# Side-chain changes in a minibinder against bacterial thioredoxin

Target, bacterial thioredoxin: MATLAQLLAGDQPVLVDFSAEWCGPCQMLAPVLKEIAREFSGRLTVITIDVDNPKNQTFAASQGVRSVPTLVLFHRGTPVWRATGYRPAAQLSRELRQQLSAIEHVAQE

Starting minibinder: SFVDDYSPEQLRTHIAGFREMIEEIRELGRRPGISARERASAERLVAHFERIKRLHERRLRELA

Modelled complex:
């Protein structure tokens, strides 16, 4: 199994979902993230971080997470996009396609 | 700054965790067979966490 460090430093972008079990909007977002993982299979890794788990406290703090859900997109060791709050799959898919396209265009220039 | 709301105990806990995380990422960057691209990404990730650790350290000093 790849560690968090290995995923974040790897070549494939990682979408990190900071979540909590008590969070209604996080529960609504979970099926959206399953759709995203399927749609972007092979292009994007999606992980969920429970902010109430003490083992995740340092990483959540590192990203300045003050509310859930918070989404952070990492590419090659750098956070490149973030958003807070629920959004439906069509919206999140558009946002991520835009970010992934921007990443690919920077590589050509 | 997002560190303004942390207690001194939280700041110390986070700093210790950042040290451990940074060392893990540096070790990843030293592994045989790692690509130049992956090593560069590991270095950027270290720099990212180093910046956050310094913010915590500065805040901790302010509260001392």

Every structure described here, and every gain, loss or lack of effect, was estimated by computation rather than measured.

## H48Y

The first candidate put tyrosine in place of H48, a residue in the binder's second helix that hydrogen-bonded to target Q63 and rested against target P79. The modelled interaction stayed about the same, so the starting sequence remained the working design. Tyrosine preserved both contacts, suggesting that either polar ring could serve here. Elsewhere, binder D5 gained a salt bridge to target R66, and binder S41 lost a hydrogen bond.

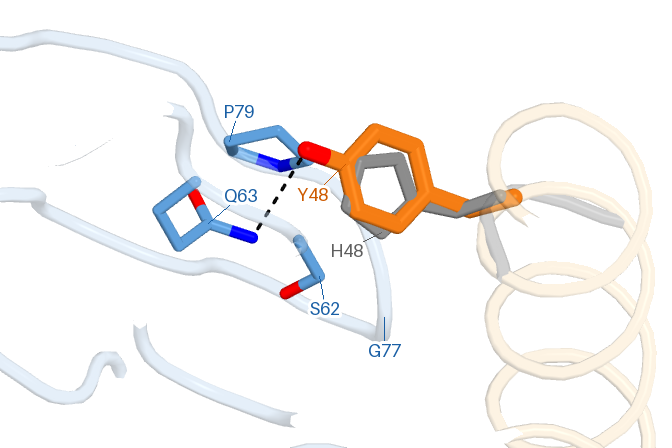
H48Y near target Q63 and P79, with the old side chain gray, the new one orange and target residues blue. Here and below, any dashes link polar atoms that lie close in one sampled model; the text goes by what most predictions agree on, which may be fewer bonds.

## S41K

Binder S41, also in the second helix, lay against target A9 and R76 and hydrogen-bonded to the R76 backbone. Replacing it with lysine was predicted to diminish binding sharply, and the candidate could not be placed reliably on the target. A long, positive side chain probably fitted poorly in a snug site beside an arginine.

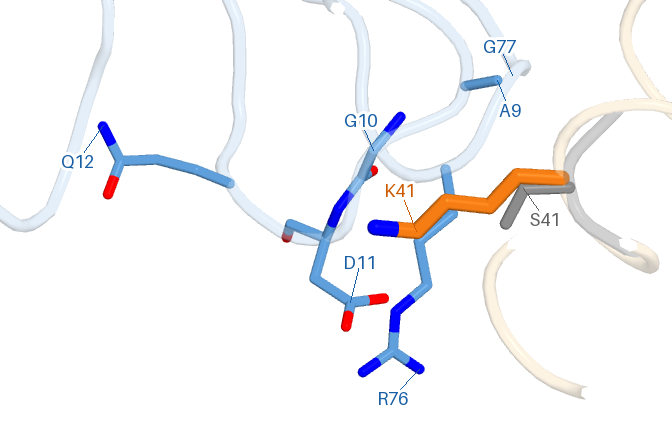
S41K laid onto the earlier design's pose, near target A9, D11 and R76.

## R31Y

In the loop between the binder's helices, R31 only grazed target Q6. Tyrosine there was computed to be highly unfavorable and left the binding arrangement uncertain. So slight an original contact did not explain the loss.

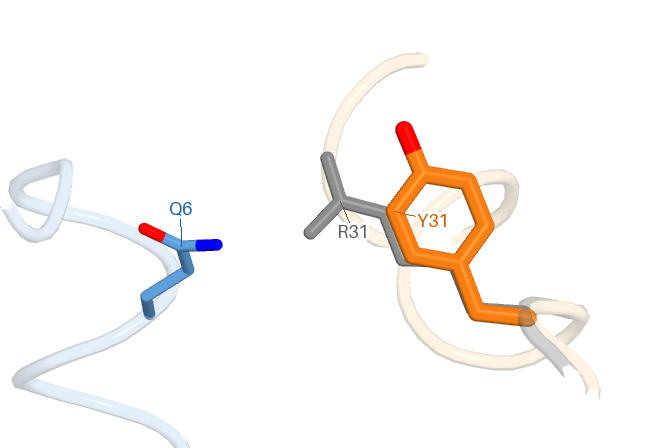
R31Y laid onto the earlier design's pose, beside target Q6.

## L28V and S41K

This candidate shortened L28, which leaned on target Q6 from the binder's first helix, and again put lysine at binder position 41, beside target A9 and R76. The modelled interaction became much weaker, with no dependable structure for the complex. Since S41K alone had already caused a large loss, the effect of valine remained unknown.

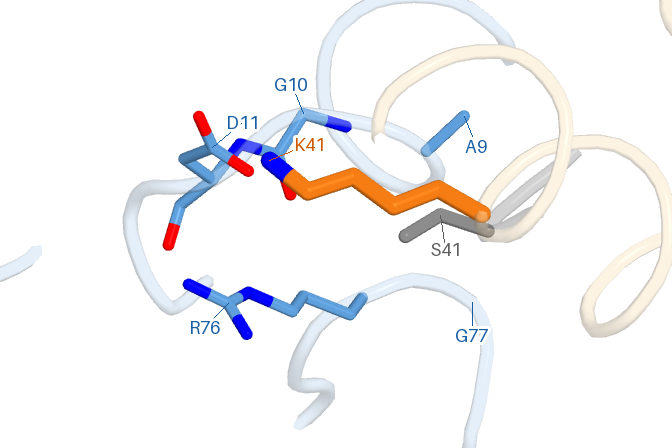
S41K laid onto the earlier design's pose, near target A9, D11 and R76.

## E38D

Binder E38, in the second helix, brushed target A9. Aspartate, which keeps the charge on a shorter side chain, was predicted to diminish binding, and the candidate's placement was uncertain. It may have held the charge awkwardly near target D11, or supported the helix less well than glutamate.

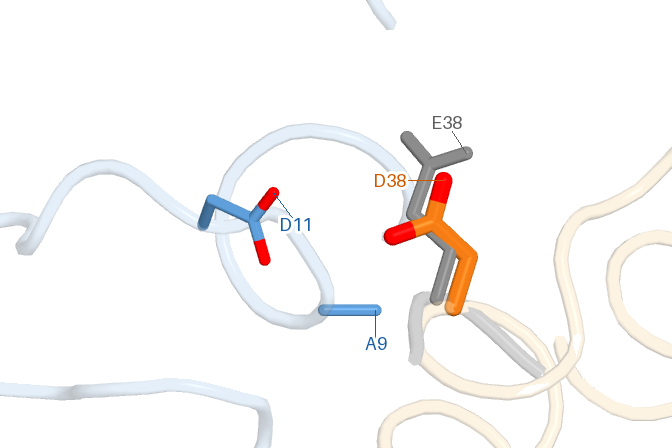
E38D near target A9 and D11.

## Y6R and A42S

Two peripheral binder residues changed together: Y6, in the N-terminal loop, lightly touched target A61, and A42, in the second helix, lightly touched target A9. The pair was computed to be unfavorable and gave no trustworthy arrangement. Both changes set more polar groups opposite alanine methyl groups, so either could have been responsible.

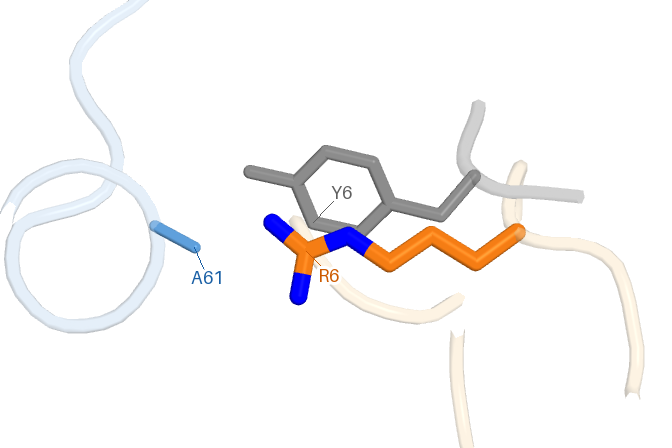
Y6R beside target A61.

## F18L and E38T

F18, in the binder's first helix, lay against target T58 and S62, while binder E38 skimmed target A9. Leucine and threonine at these positions were predicted to boost binding greatly, and this candidate became the working design.

L18 kept the T58 contact but left S62, which binder F2 now reached. T38 still only brushed A9, and binder D5 formed a salt bridge with target R66. A smaller side chain at 18 may have let the surfaces settle together, or removing the charge at 38 may have eased repulsion from target D11. The two contributions could not be separated.

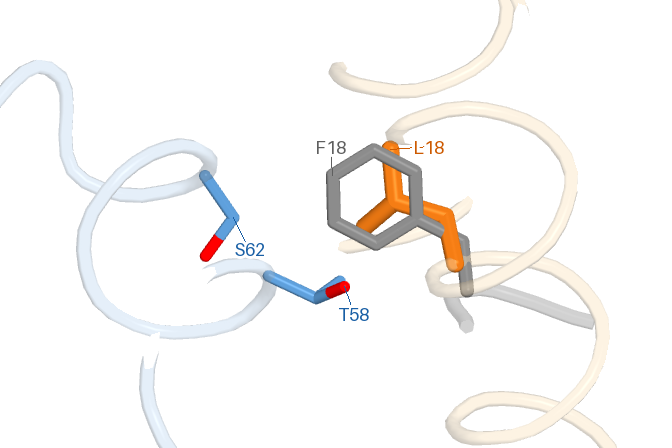
F18L near target T58 and S62.

## F2H and Y6F

Both changes fell in the binder's N-terminal loop, where F2 contacted target S62 and G64 and Y6 grazed target A61. The modelled interaction grew stronger, and both were carried into the working design.

H2 now lay against target R66, and F6 made fuller contact with A61, although the salt bridge from binder D5 to R66 disappeared. Histidine may have suited the polar target loop, and a ring without a hydroxyl may have suited alanine, but neither was tested alone.

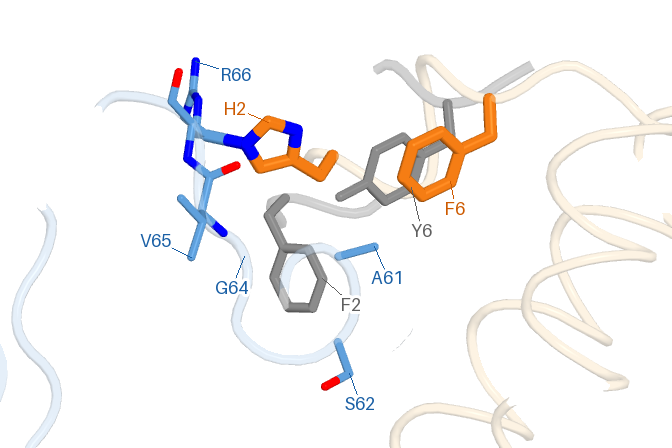
F2H and Y6F near target A61, S62, G64, V65 and R66.

## F6L and L45Q

Binder F6 covered target A61, and L45, in the binder's second helix, nestled against target L8 and G77. Changing them to leucine and glutamine was computed to be strongly unfavorable, and no reliable complex emerged. A polar amide facing the target's leucine was a plausible cause, though losing the ring at position 6 could also have mattered.

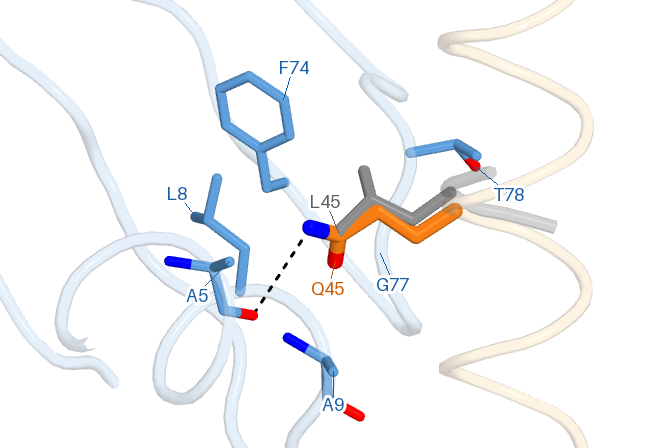
L45Q near target L8, A9, F74 and G77.

## R37D and R44H

Two arginines in the binder's second helix were replaced. R37 lay against target R76 despite their like charges, and R44 hydrogen-bonded to the R76 backbone. The candidate was predicted to diminish binding severely.

D37 did form a salt bridge with R76, but H44 lost the hydrogen bond and only skimmed target residues 76 to 78. Binder L28 also lost a contact with target A5. Histidine was probably too short to replace arginine, and the new charge pair did not guarantee a better interface overall.

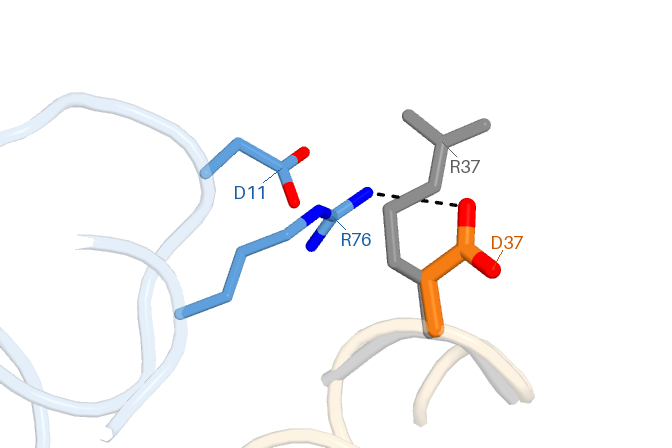
R37D near target D11 and R76.

## F49M

From the binder's second helix, F49 pressed against target F59 and S62. With methionine in its place, the modelled interaction became much weaker. M49 lost F59 and made only glancing contact with target S62 and Q63. A flexible chain, although hydrophobic, apparently could not replace a broad ring against the target's phenylalanine.

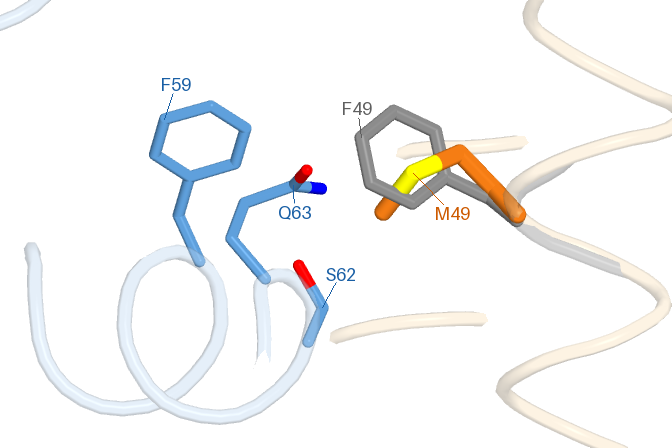
F49M near target F59, S62 and Q63.

## T38D and F49L

Binder T38, which lightly touched target A9 and D11, became aspartate, and binder F49, the partner of target F59 and S62, became leucine. The combination was computed to be very unfavorable, and its position on the target was uncertain. Both changes echoed earlier losses, from aspartate at 38 and from removing the ring at 49, so both may have contributed.

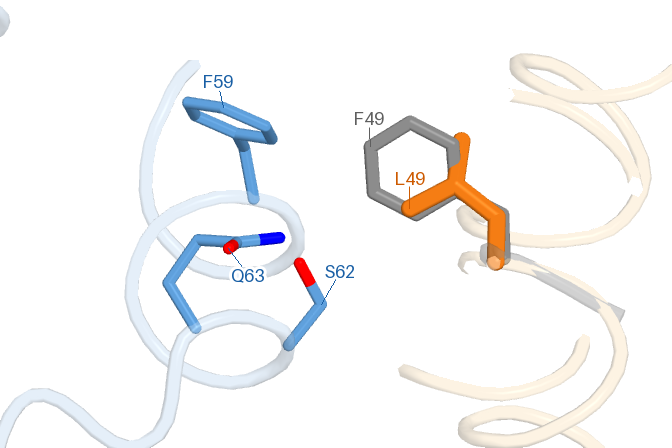
F49L near target F59, S62 and Q63.

## H2Y and S41A

Binder H2 rested on target R66, while binder S41 contacted target A9 and R76 and hydrogen-bonded to the R76 backbone. Tyrosine and alanine in their places were predicted to diminish binding greatly.

Y2 moved to target G64 and formed hydrogen bonds with the backbone of target A61 and S62. A41 stayed against A9 and R76 but had no hydroxyl to offer. Binder D5 regained its salt bridge, and binder L28 lost target A5. The missing hydroxyl or the repositioned loop residue might have been costly, but the contacts did not settle which.

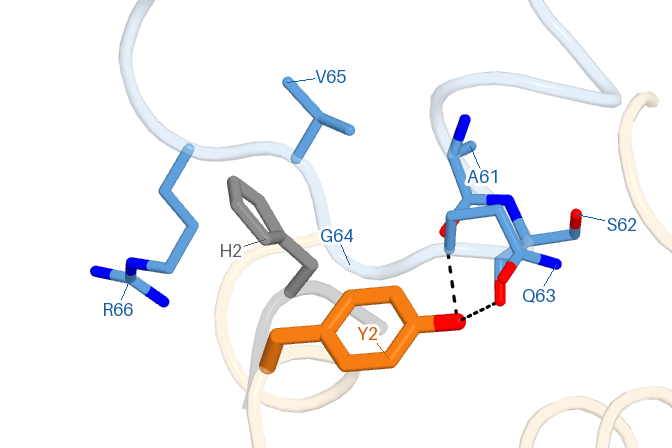
H2Y near target A61, S62, G64 and R66.

## H56F

H56, late in the binder's second helix, had no consistent contact with the target. Phenylalanine there made the modelled interaction much stronger and was kept in the working design. F56 reached target A61, and binder H14 gained contact with target Q57. The larger, nonpolar ring probably extended the hydrophobic cover over A61, which binder F6 also touched.

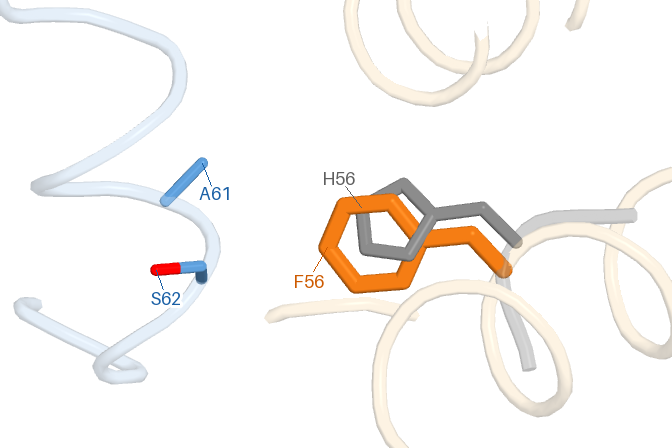
H56F near target A61 and S62.

## R44Q and F56T

This candidate changed binder R44, hydrogen-bonded to the backbone of target R76, together with binder F56, which lay on target A61. It was computed to be highly unfavorable.

Q44 merely grazed target residues 76 to 78, as histidine had, and T56 no longer held onto the target. Binder H2 also lost contact with target G64. Both replacements seemed too short to reach their partners, though their shares of the loss were unknown.

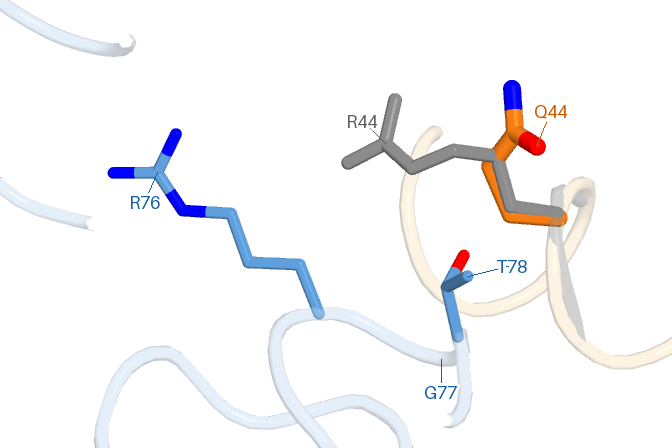
R44Q near target R76, G77 and T78.

## T13S

T13, in the binder's first helix, sat at the edge of the interface, just touching target T58. Serine left predicted binding essentially unchanged and was not adopted. It kept the same faint contact, suggesting that threonine's methyl group added little. Binder H2 again slipped off target G64, here without an evident cost.

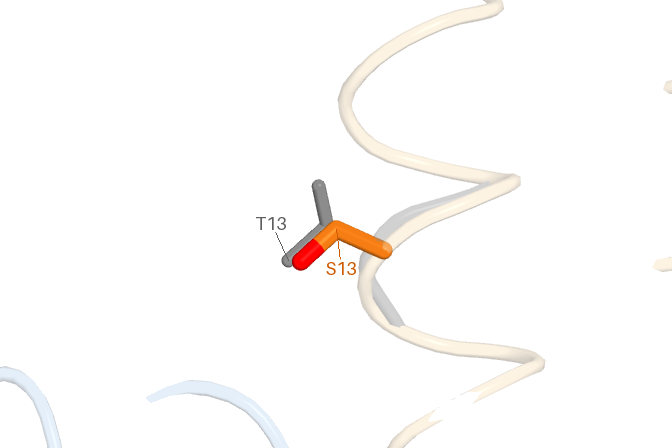
T13S, with no target residue close enough to be drawn.

## L18F and I52V

Binder L18, against target T58, reverted to phenylalanine, while I52, against target S62 in the binder's second helix, was shortened to valine. The modelled interaction weakened, and the working design was retained.

F18 again touched both T58 and S62, and V52 kept its contact. Binder S1 gained a backbone hydrogen bond with target V65, while binder H2 lost target G64. The result was consistent with leucine fitting better at 18, but valine's smaller surface could equally have explained it.

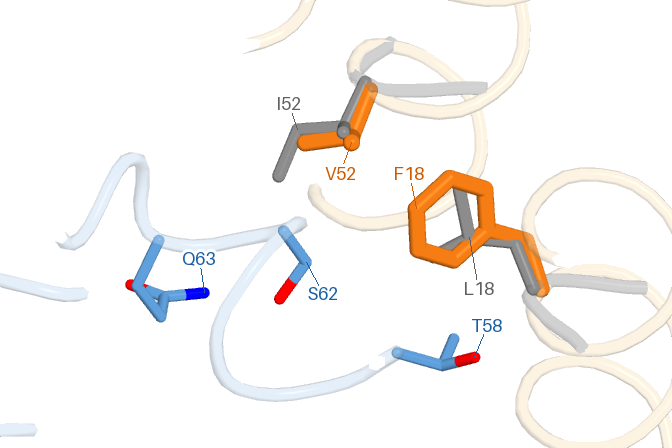
L18F and I52V near target T58, S62 and Q63.

## The final design

The best design overall was the H56F candidate, which carried F2H, Y6F, F18L, E38T and H56F. Its modelled interaction was much stronger than that of the starting design, and its interface was predicted with confidence.

Final minibinder: SHVDDFSPEQLRTHIAGLREMIEEIRELGRRPGISARTRASAERLVAHFERIKRLFERRLRELA

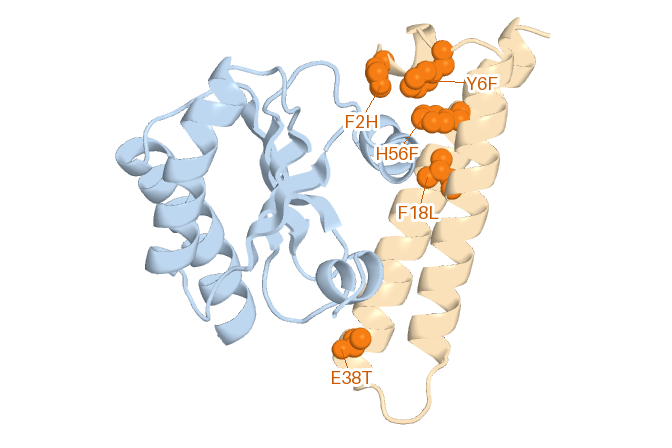
The whole final complex, with the target pale blue, the binder pale orange and side chains that differ from the start as orange spheres.

## What this target wants from a binder

The predictions favored hydrophobic cover over the target helix spanning Q57 to Q63. The clearest evidence came from single changes: phenylalanine at binder position 49, against target F59 and S62, and at 56, against target A61. Binder F6, L18, M21 and I52 completed that surface, and binder H14 added a hydrogen bond to target T58. Either histidine or tyrosine served at binder position 48, opposite target Q63 and P79.

Around target L8, A9, R76 and G77, the predictions favored a small serine at binder position 41. Paired changes also pointed, less conclusively, to a nonpolar leucine at 45, an uncharged threonine at 38 and an arginine at 44 long enough to reach the R76 backbone. The same caution applied to histidine at binder position 2, which finally lay along target G64 and R66 and hydrogen-bonded to the target V65 backbone.

The binder changes to avoid, by these predictions, were lysine at 41, aspartate at 38, tyrosine at 31 and removal of the aromatic ring at 49 or 56. New salt bridges were a poor guide, since they appeared in candidates with stronger, weaker and unchanged modelled binding alike.